Reshaping an antibody against thioredoxin

The target, thioredoxin: MTENLTKETFLKKVFNFEEHKEWKFEGDKPALIDFYADWCGPCKALAPVLEELSNEYAGKINIYKIDTEAEQELAAAFDIRSIPSMLFCPVGEAPQMANGALPKTQLVQIIRDVLKVEK

The starting antibody Fv: VH: EVQLLESGGGLVQPGGSLRLSCAASGFPVYVDQMSWVRQAPGKGLEWVSSIQANEDNTYYADSVKGRFTISRDNSKNTLYLQMNSLRAEDTAVYYCAREGIQLKGGTGGLDVWGQGTTVTVSS VL: QAVLTQPASLSASPGASASLTCTLRSGISVGDYNIYWYQQKPGSPPQYLLRYKSDSLKQQGSGVPSRFSGSKDASANAGILLISGLQSEDEADYYCMIDNIESWVFGGGTKLTVL

Folding the sequences together gives this model.
């Protein structure tokens, strides 16, 4: 199941930008973070795909969601320009970001190539 | 090390076609947004086209819409610009560039550039 | 009307400061944008310097000296690149850029001469 993050849980589970100036991933497992809003049609289309992937990769990656309307302080800290946007956080490497909704097959490819996880 | 290398430029007559390539190394080309930017001799920078991770999300400057097509080949880790119906005003150095990550402390803009490839459109 | 306007040239002495402006057209506000700055030397591609939206939302490019800084003049609707302690290697073309919904937009560029 996907998990919604607040500012507090983002700082603990992903990146504590209040303590670190440079990227330092806090998680034990690779993560995918989806920045969304309820009014965003493409975001709604992406949501069920992310739930499927969360189940298929259970125990291997964490899939998080950030509601940019509910977490305005967090969204402002990252100056998000468009939604949906997805942040891919490998353990021990720099993250990458994909803009726009993606089909499931491409998400699986990015999980393999960026997060280094096979299905 | 992250690098971009353009190729495929050359001399072409008006109305002709060229395909530019941008070979990426050190990162997958198909995740971060990629752009083409051009610079005519003695002139400033002009954004030409961009492609997002969703390859159906492509964007073009008005000056090239309908004539240029941005694409990529993920298996070759290469970005392309197909240029058709070329005009003298398309003469420029063409750069490919990668958009940096939009995080606190990240660039969010075009932070990695290639060396450029020169296109000359002349009779 | 051009979206971003930069003066074509600027001269300043070694050791002095140069203030390069990037003025947004009427109808858009500098406060809403990250202003990106690029340096380009002859025969080379542009290099990213920094971006500035506000003092809390700014970023310096890797290896870019701290004598380069960004700011804004809201009354002039302009982004500003300040270069202090000018050195001869700062002689270059400087471009501003903004994200203008589905596109990038560059200013016309300023040639900085250090005399």
């Amino acid at each position: 199941m996907t998990e919604n993050l607040t500012k507090e849980t983002f700082l603990k589970k992903v990146f504590n930008f209040e303590e670190h100036k440079e990227w330092k991933f806090e998680g034990d497992k690779p993560a995918l973070i989806d920045f969304y809003a309820d009014w965003c049609g493409p975001c709604k289309a992406l949501a069920p795909v992310l739930e499927e992937l969360s189940n298929e990769y259970a125990g291997k990656i964490n899939i998080y969601k950030i509601d940019t309307e509910a977490e305005q302080e967090l969204a402002a800290a990252f100056d998000i320009r468009s939604i949906p946007s997805m942040l891919f956080c490998p353990v021990g490497e720099a993250p990458q970001m994909a803009n726009g909704a993606l089909p499931k097959t491409q998400l699986v490819q990015i999980i393999r190539d960026v997060l280094k996880v096979e299905k | 090390e992250v690098q971009l290398l353009e190729s495929g430029g050359g001399l072409v007559q008006p109305g002709g076609s060229l395909r530019l390539s941008c070979a990426a190394s050190g990162f997958p080309v198909y995740v971060d947004q990629m752009s083409w930017v051009r610079q005519a001799p003695g002139k400033g920078l002009e954004w030409v086209s961009s492609i997002q991770a969703n390859e159906d999300n492509t964007y073009y400057a008005d000056s090239v819409k309908g004539r240029f097509t941005i694409s990529r080949d993920n298996s070759k880790n290469t970005l392309y610009l197909q240029m058709n119906s070329l005009r003298a005003e398309d003469t420029a150095v063409y750069y490919c560039a990668r958009e940096g990550i939009q995080l606190k402390g990240g660039t969010g803009g075009l932070d990695v550039w290639g060396q450029g490839t020169t296109v000359t459109v002349s009779s | 009307q051009a979206v971003l306007t930069q003066p074509a040239s600027l001269s300043a002495s070694p050791g002095a400061s140069a203030s390069l402006t990037c003025t947004l057209r009427s109808g858009i506000s500098v406060g809403d944008y990250n202003i990106y700055w690029y340096q380009q030397k002859p025969g080379s591609p542009p290099q990213y310097l920094l971006r500035y939206k506000s003092d809390s939302l700014k970023q310096q490019g890797s290896g870019v000296p701290s004598r380069f800084s960004g700011s804004k003049d809201a009354s002039a609707n302009a982004g500003i690149l300040l270069i202090s302690g000018l050195q001869s290697e700062d002689e270059a073309d400087y471009y501003c850029m903004i994200d203008n919904i589905e596109s990038w937009v560059f200013g016309g560029g300023t040639k900085l001469t250090v005399l």

The site includes an aromatic patch (Phe17, Trp23, Phe78), a charged loop (Asp79, Arg81), a strand around Gln96 and Met97, and a helix bearing Ile110. Antibody residues carry H: for heavy or L: for light, numbered sequentially along each chain; unprefixed residues are the target's. All structures and changes in binding here are computed, not measured.

1. Q: L:Trp104 rests against Arg81. What would you expect from changing L:tryptophan 104 to glutamine? A: Expect roughly unchanged binding, so the start remains the running best. Glutamine finds no lasting partner, and H:Gly108 and L:Asp99 also lose contacts with Arg81, suggesting that these add little.

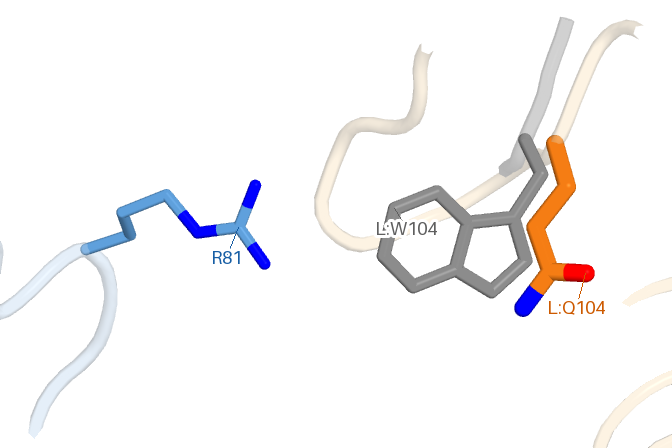
L:tryptophan 104 to glutamine beside Arg81, with the old side chain gray, the new one orange and the target blue. Each close-up shows one of several predicted models, with close polar atoms joined by dashes; some don't hold up in repeat predictions, and the text doesn't count them.

2. Q: H:Asp32 hydrogen-bonds to the Met97 backbone. Any benefit from H:aspartate 32 to lysine? A: None; it is a large predicted liability. Lysine bonds to Gln96 instead, while H:Pro28 and H:Val31 lose packing on that strand. Unlike aspartate, lysine's charged side chain cannot accept a hydrogen bond, which may explain the cost.

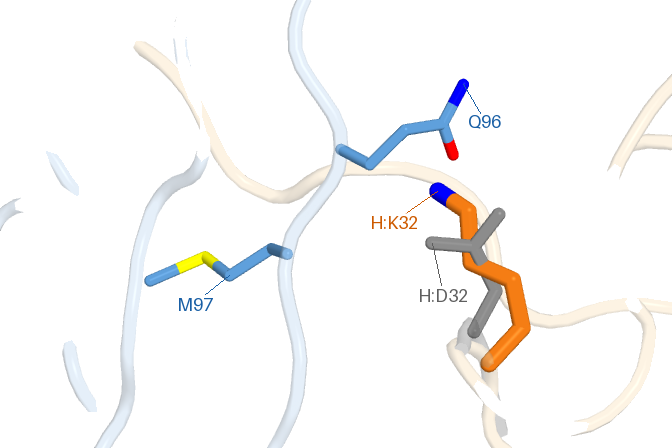
H:aspartate 32 to lysine, with Gln96 and Met97.

3. Q: H:Tyr30 lies along Gln109, Ile110 and Asp113, hydrogen-bonding to the last, and H:Val31 touches Ala98 and Ile110. True or false: H:tyrosine 30 to lysine with H:valine 31 to arginine changes binding very little. A: False; predicted binding deteriorates sharply. The mutant cannot be placed reliably on the target. Long, charged side chains probably suit this partly nonpolar surface poorly, though neither can be blamed alone.

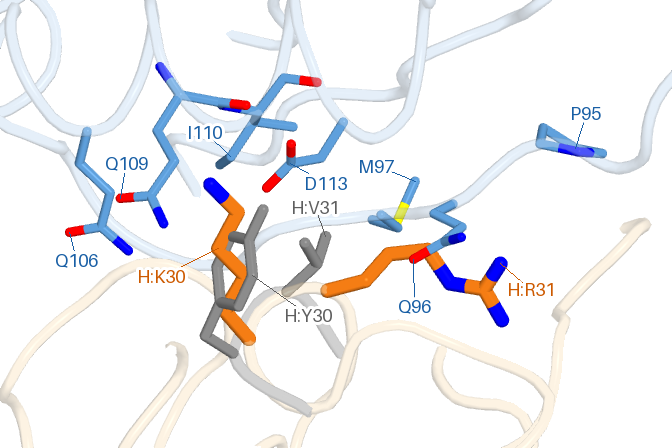
H:tyrosine 30 to lysine and H:valine 31 to arginine, overlaid on the earlier pose near Gln109, Ile110 and Asp113.

4. Q: H:Lys104, in CDR-H3, leans on Phe17 and Phe78. What would you expect from H:lysine 104 to glycine? A: Expect stronger binding, probably; this becomes the running best. H:Gly104 and H:Gly105 form backbone-to-backbone hydrogen bonds with Trp23 and Lys21, respectively. H:Gln102 switches its bond from Arg81 to the Ala77 backbone, and H:Gly108 releases Arg81. Glycine's flexibility likely lets the two loops meet closely.

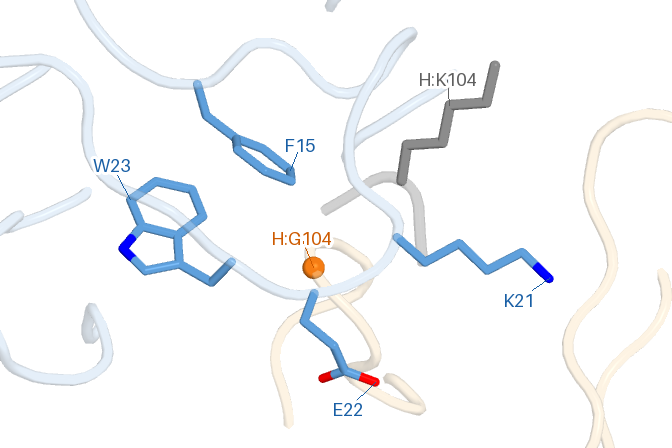
H:lysine 104 to glycine near Lys21 and Trp23, with the old binder overlaid on the new pose.

5. Q: H:Gln102 bonds to the Ala77 backbone and touches Phe78 and Asp79, while H:Gly106 has no stable partner. Any benefit from H:glutamine 102 to proline with H:glycine 106 to leucine? A: Yes, a predicted benefit, and both carry forward. Proline sits against Asp79, and leucine reaches Trp23 and Pro95. Added nonpolar contact and a stiffer loop may each help.

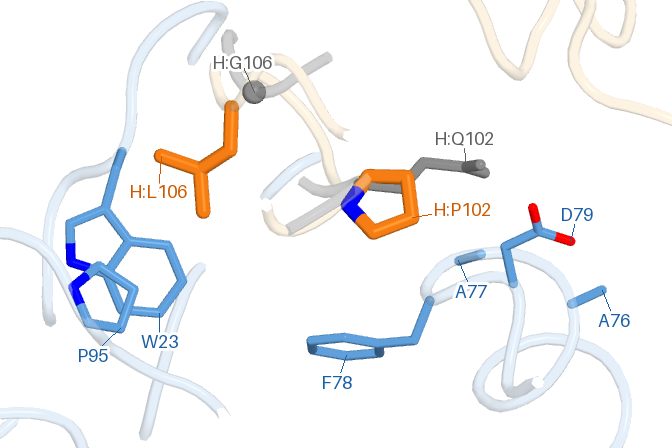
H:glutamine 102 to proline and H:glycine 106 to leucine, with Trp23, Asp79 and Pro95.

6. Q: H:Val31 touches Ile110, while H:Asp32 meets Gln96 and bonds to the Met97 backbone. True or false: H:valine 31 to tyrosine with H:aspartate 32 to tyrosine makes little difference. A: False; modelled binding is far weaker. No dependable bound arrangement emerges. Two large rings may crowd the strand, and aspartate's bonding group is gone.

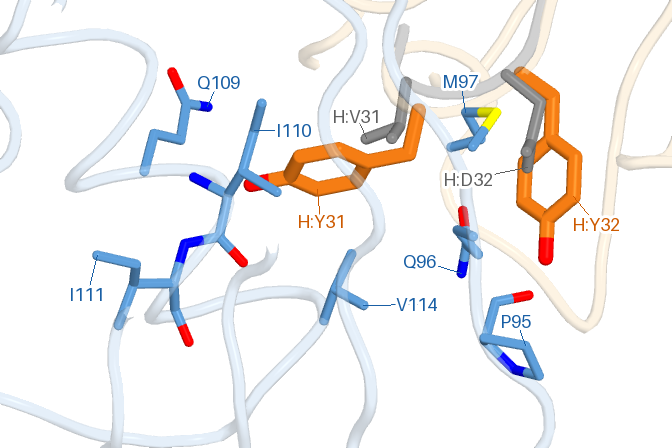
H:valine 31 and H:aspartate 32, each to tyrosine, overlaid on the earlier pose near Gln96, Met97 and Ile110.

7. Q: H:Asn54, in CDR-H2, hydrogen-bonds to the Ala101 backbone. What would you expect from H:asparagine 54 to methionine? A: Expect much weaker binding. Methionine nestles against Ala98, Leu102 and Ile110, but asparagine's bond disappears, as do those from H:Tyr30 and H:Asp32 to the target backbone. The new packing apparently cannot repay those losses.

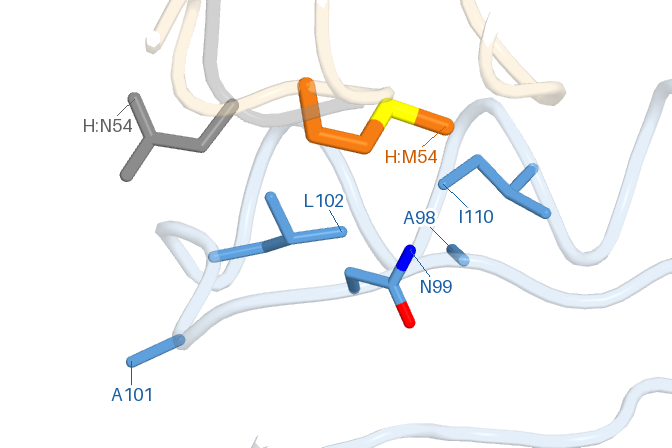
H:asparagine 54 to methionine, with Ala98, Ala101, Leu102 and Ile110.

8. Q: H:Leu103 sits among Phe15, Trp23, Ala77 and Phe78, and H:Leu106 covers Trp23 and Pro95. Any benefit from H:leucine 103 to valine with H:leucine 106 to glycine? A: None; the pair is a predicted liability. Valine keeps the aromatic neighbours but misses Ala77, and glycine makes no lasting contact. Less nonpolar surface is probably buried.

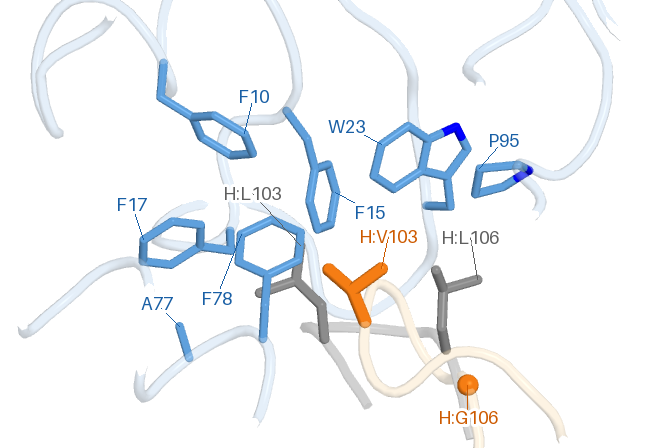
H:leucine 103 to valine and H:leucine 106 to glycine, with Phe15, Trp23, Phe78 and Pro95.

9. Q: The running best still has H:Leu106 on Trp23 and Pro95. True or false: H:leucine 106 to valine alone changes binding very little. A: False; computed binding deteriorates. Valine touches the same residues, so the contacts do not explain the drop. Its shorter, beta-branched side chain may fit less snugly.

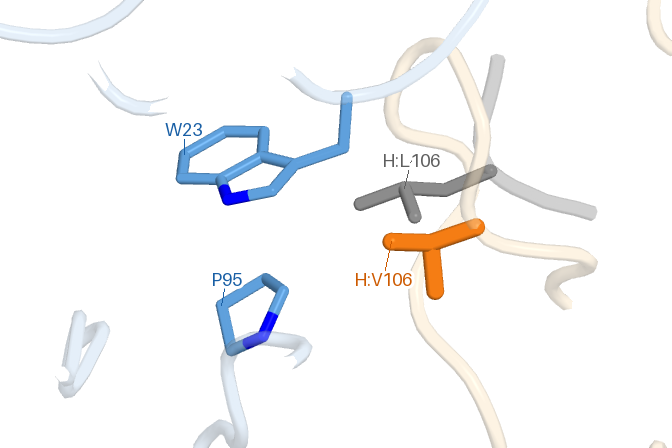
H:leucine 106 to valine, with Trp23 and Pro95.

10. Q: H:Ile101 fits against Leu87, Pro95, Gln96 and Met97, while L:Tyr36 grazes Asp79. What would you expect from H:isoleucine 101 to glutamine with L:tyrosine 36 to glycine? A: Expect far weaker binding. Glutamine only skims Ala94 through Gln96, glycine has no steady partner, and H:Asp32 loses its Met97 bond. Putting a polar group on a nonpolar patch is a plausible cause, although removing the tyrosine could also matter.

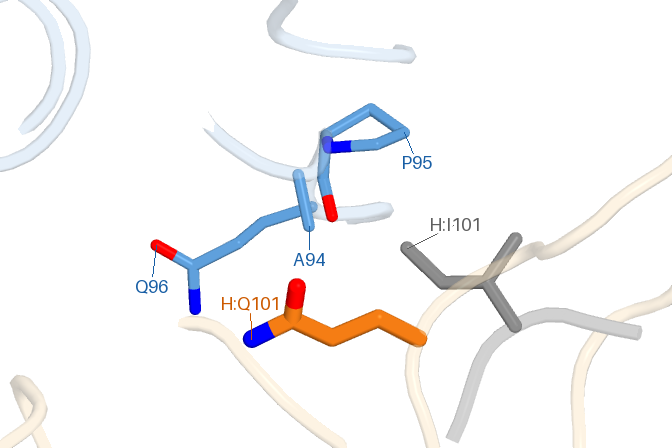
H:isoleucine 101 to glutamine near Ala94, Pro95 and Gln96, with the old binder overlaid on the new pose.

11. Q: H:Phe27 brushes Gln96, and L:Leu57 rests on Ala77. Any benefit from H:phenylalanine 27 to glycine with L:leucine 57 to valine? A: None; predicted binding weakens. Glycine loses touch and valine scarcely reaches Ala77. New hydrogen bonds form to Gln96, but H:Asp32 again releases Met97. The phenylalanine may help shape CDR-H1, though this mutant cannot separate the two effects.

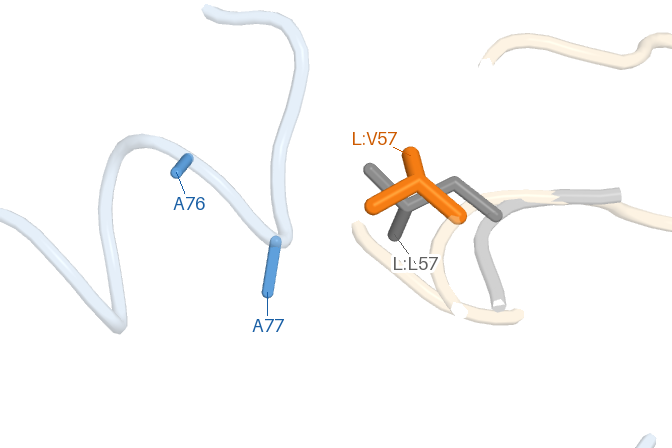
L:leucine 57 to valine, with Ala76 and Ala77.

12. Q: H:Glu99 forms a salt bridge with Arg81, which L:Trp104 now only grazes. True or false: H:glutamate 99 to arginine with L:tryptophan 104 to arginine changes binding very little. A: True, as modelled, and the running best stands. The bridge vanishes, H:Arg99 brushes Met97 and Asn99, and L:Arg104 finds no partner. The bridge seems dispensable, perhaps because pairing charges barely repays taking them out of water.

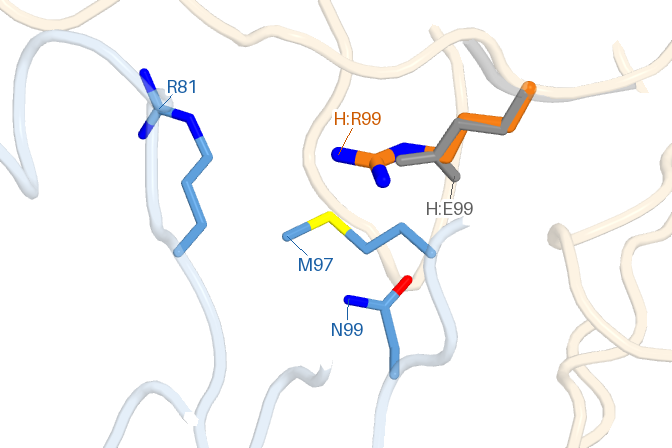
H:glutamate 99 to arginine, with Arg81, Met97 and Asn99.

13. Q: H:Pro28 lightly touches Gln96 and Val114, and H:Glu99 still pairs with Arg81. What would you expect from H:proline 28 to alanine with H:glutamate 99 to alanine? A: Expect stronger binding; both replacements join the running best. H:Ala99 has no stable contact, but the H:Ala28 backbone bonds to Gln96, which also gains contacts with H:Phe27, H:Val31 and H:Asp32. H:Gly105 releases Lys21, and H:Leu106 leaves Pro95. Alanine offers the backbone NH that proline lacks, a possible explanation, though either replacement could contribute.

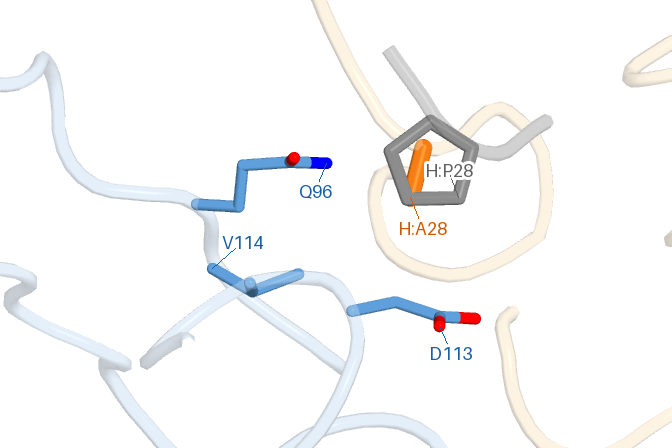
H:proline 28 to alanine, with Gln96, Asp113 and Val114.

14. Q: H:Gln33 skims Met97, and H:Leu103 now meets Phe15, Phe17, Ala77 and Phe78. Any benefit from H:glutamine 33 to methionine with H:leucine 103 to phenylalanine? A: No real benefit or harm is predicted, so neither is kept. Methionine also just skims Met97, while phenylalanine adds Phe10 and Trp23. Leucine may already fill the patch adequately.

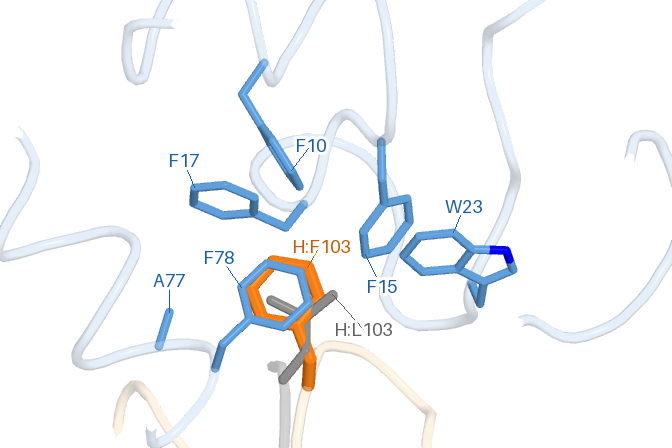
H:leucine 103 to phenylalanine, with Phe10, Phe15, Phe17, Trp23 and Phe78.

15. Q: H:Asn54 bonds to the Ala101 backbone, and H:Pro102 lies against Phe78 and Asp79. True or false: H:asparagine 54 to proline with H:proline 102 to methionine changes binding very little. A: False; predicted binding falls steeply. Methionine keeps the same neighbours, but H:Pro54 trades the hydrogen bond for contact with Gly100, and H:Gln52 and H:Ala53 lose their packing. A disturbed CDR-H2 is the likelier cause, consistent with mutant 7.

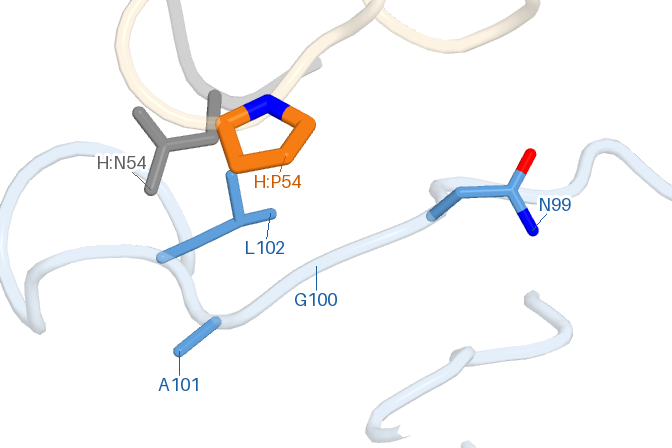
H:asparagine 54 to proline, with Asn99, Gly100, Ala101 and Leu102.

The best design overall is mutant 13: VH: EVQLLESGGGLVQPGGSLRLSCAASGFAVYVDQMSWVRQAPGKGLEWVSSIQANEDNTYYADSVKGRFTISRDNSKNTLYLQMNSLRAEDTAVYYCARAGIPLGGLTGGLDVWGQGTTVTVSS VL: QAVLTQPASLSASPGASASLTCTLRSGISVGDYNIYWYQQKPGSPPQYLLRYKSDSLKQQGSGVPSRFSGSKDASANAGILLISGLQSEDEADYYCMIDNIESWVFGGGTKLTVL

It carries H:Ala28, H:Ala99, H:Pro102, H:Gly104 and H:Leu106. Its interface is confidently modelled, and its predicted binding is far better than the start's.

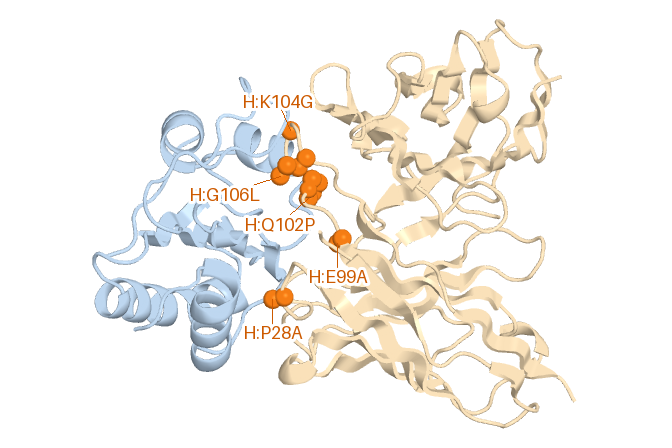
The final complex, with the target pale blue, the binder pale orange and the changed side chains as orange spheres.

The predictions favor a CDR-H3 that covers the target's nonpolar surface: H:Ile101 by Leu87 and Pro95, leucine or phenylalanine at H:103 in the aromatic patch, and leucine rather than valine at H:106 on Trp23. Glycine at H:104 appears to suit the loop's close approach. Along the strand and helix, they favor aromatic H:Tyr30, compact H:Val31, and the short polar side chains of H:Asp32 and H:Asn54, which bond to the target backbone. A free backbone NH at H:28 may help engage Gln96.

The contacts of H:Glu99 and L:Trp104 with Arg81 look optional. The predictions discourage long positive or newly bulky side chains at H:30 through H:32, shrinking the nonpolar CDR-H3 residues or making them polar, and giving up the hydrogen bonds to Met97 and Ala101 for extra packing.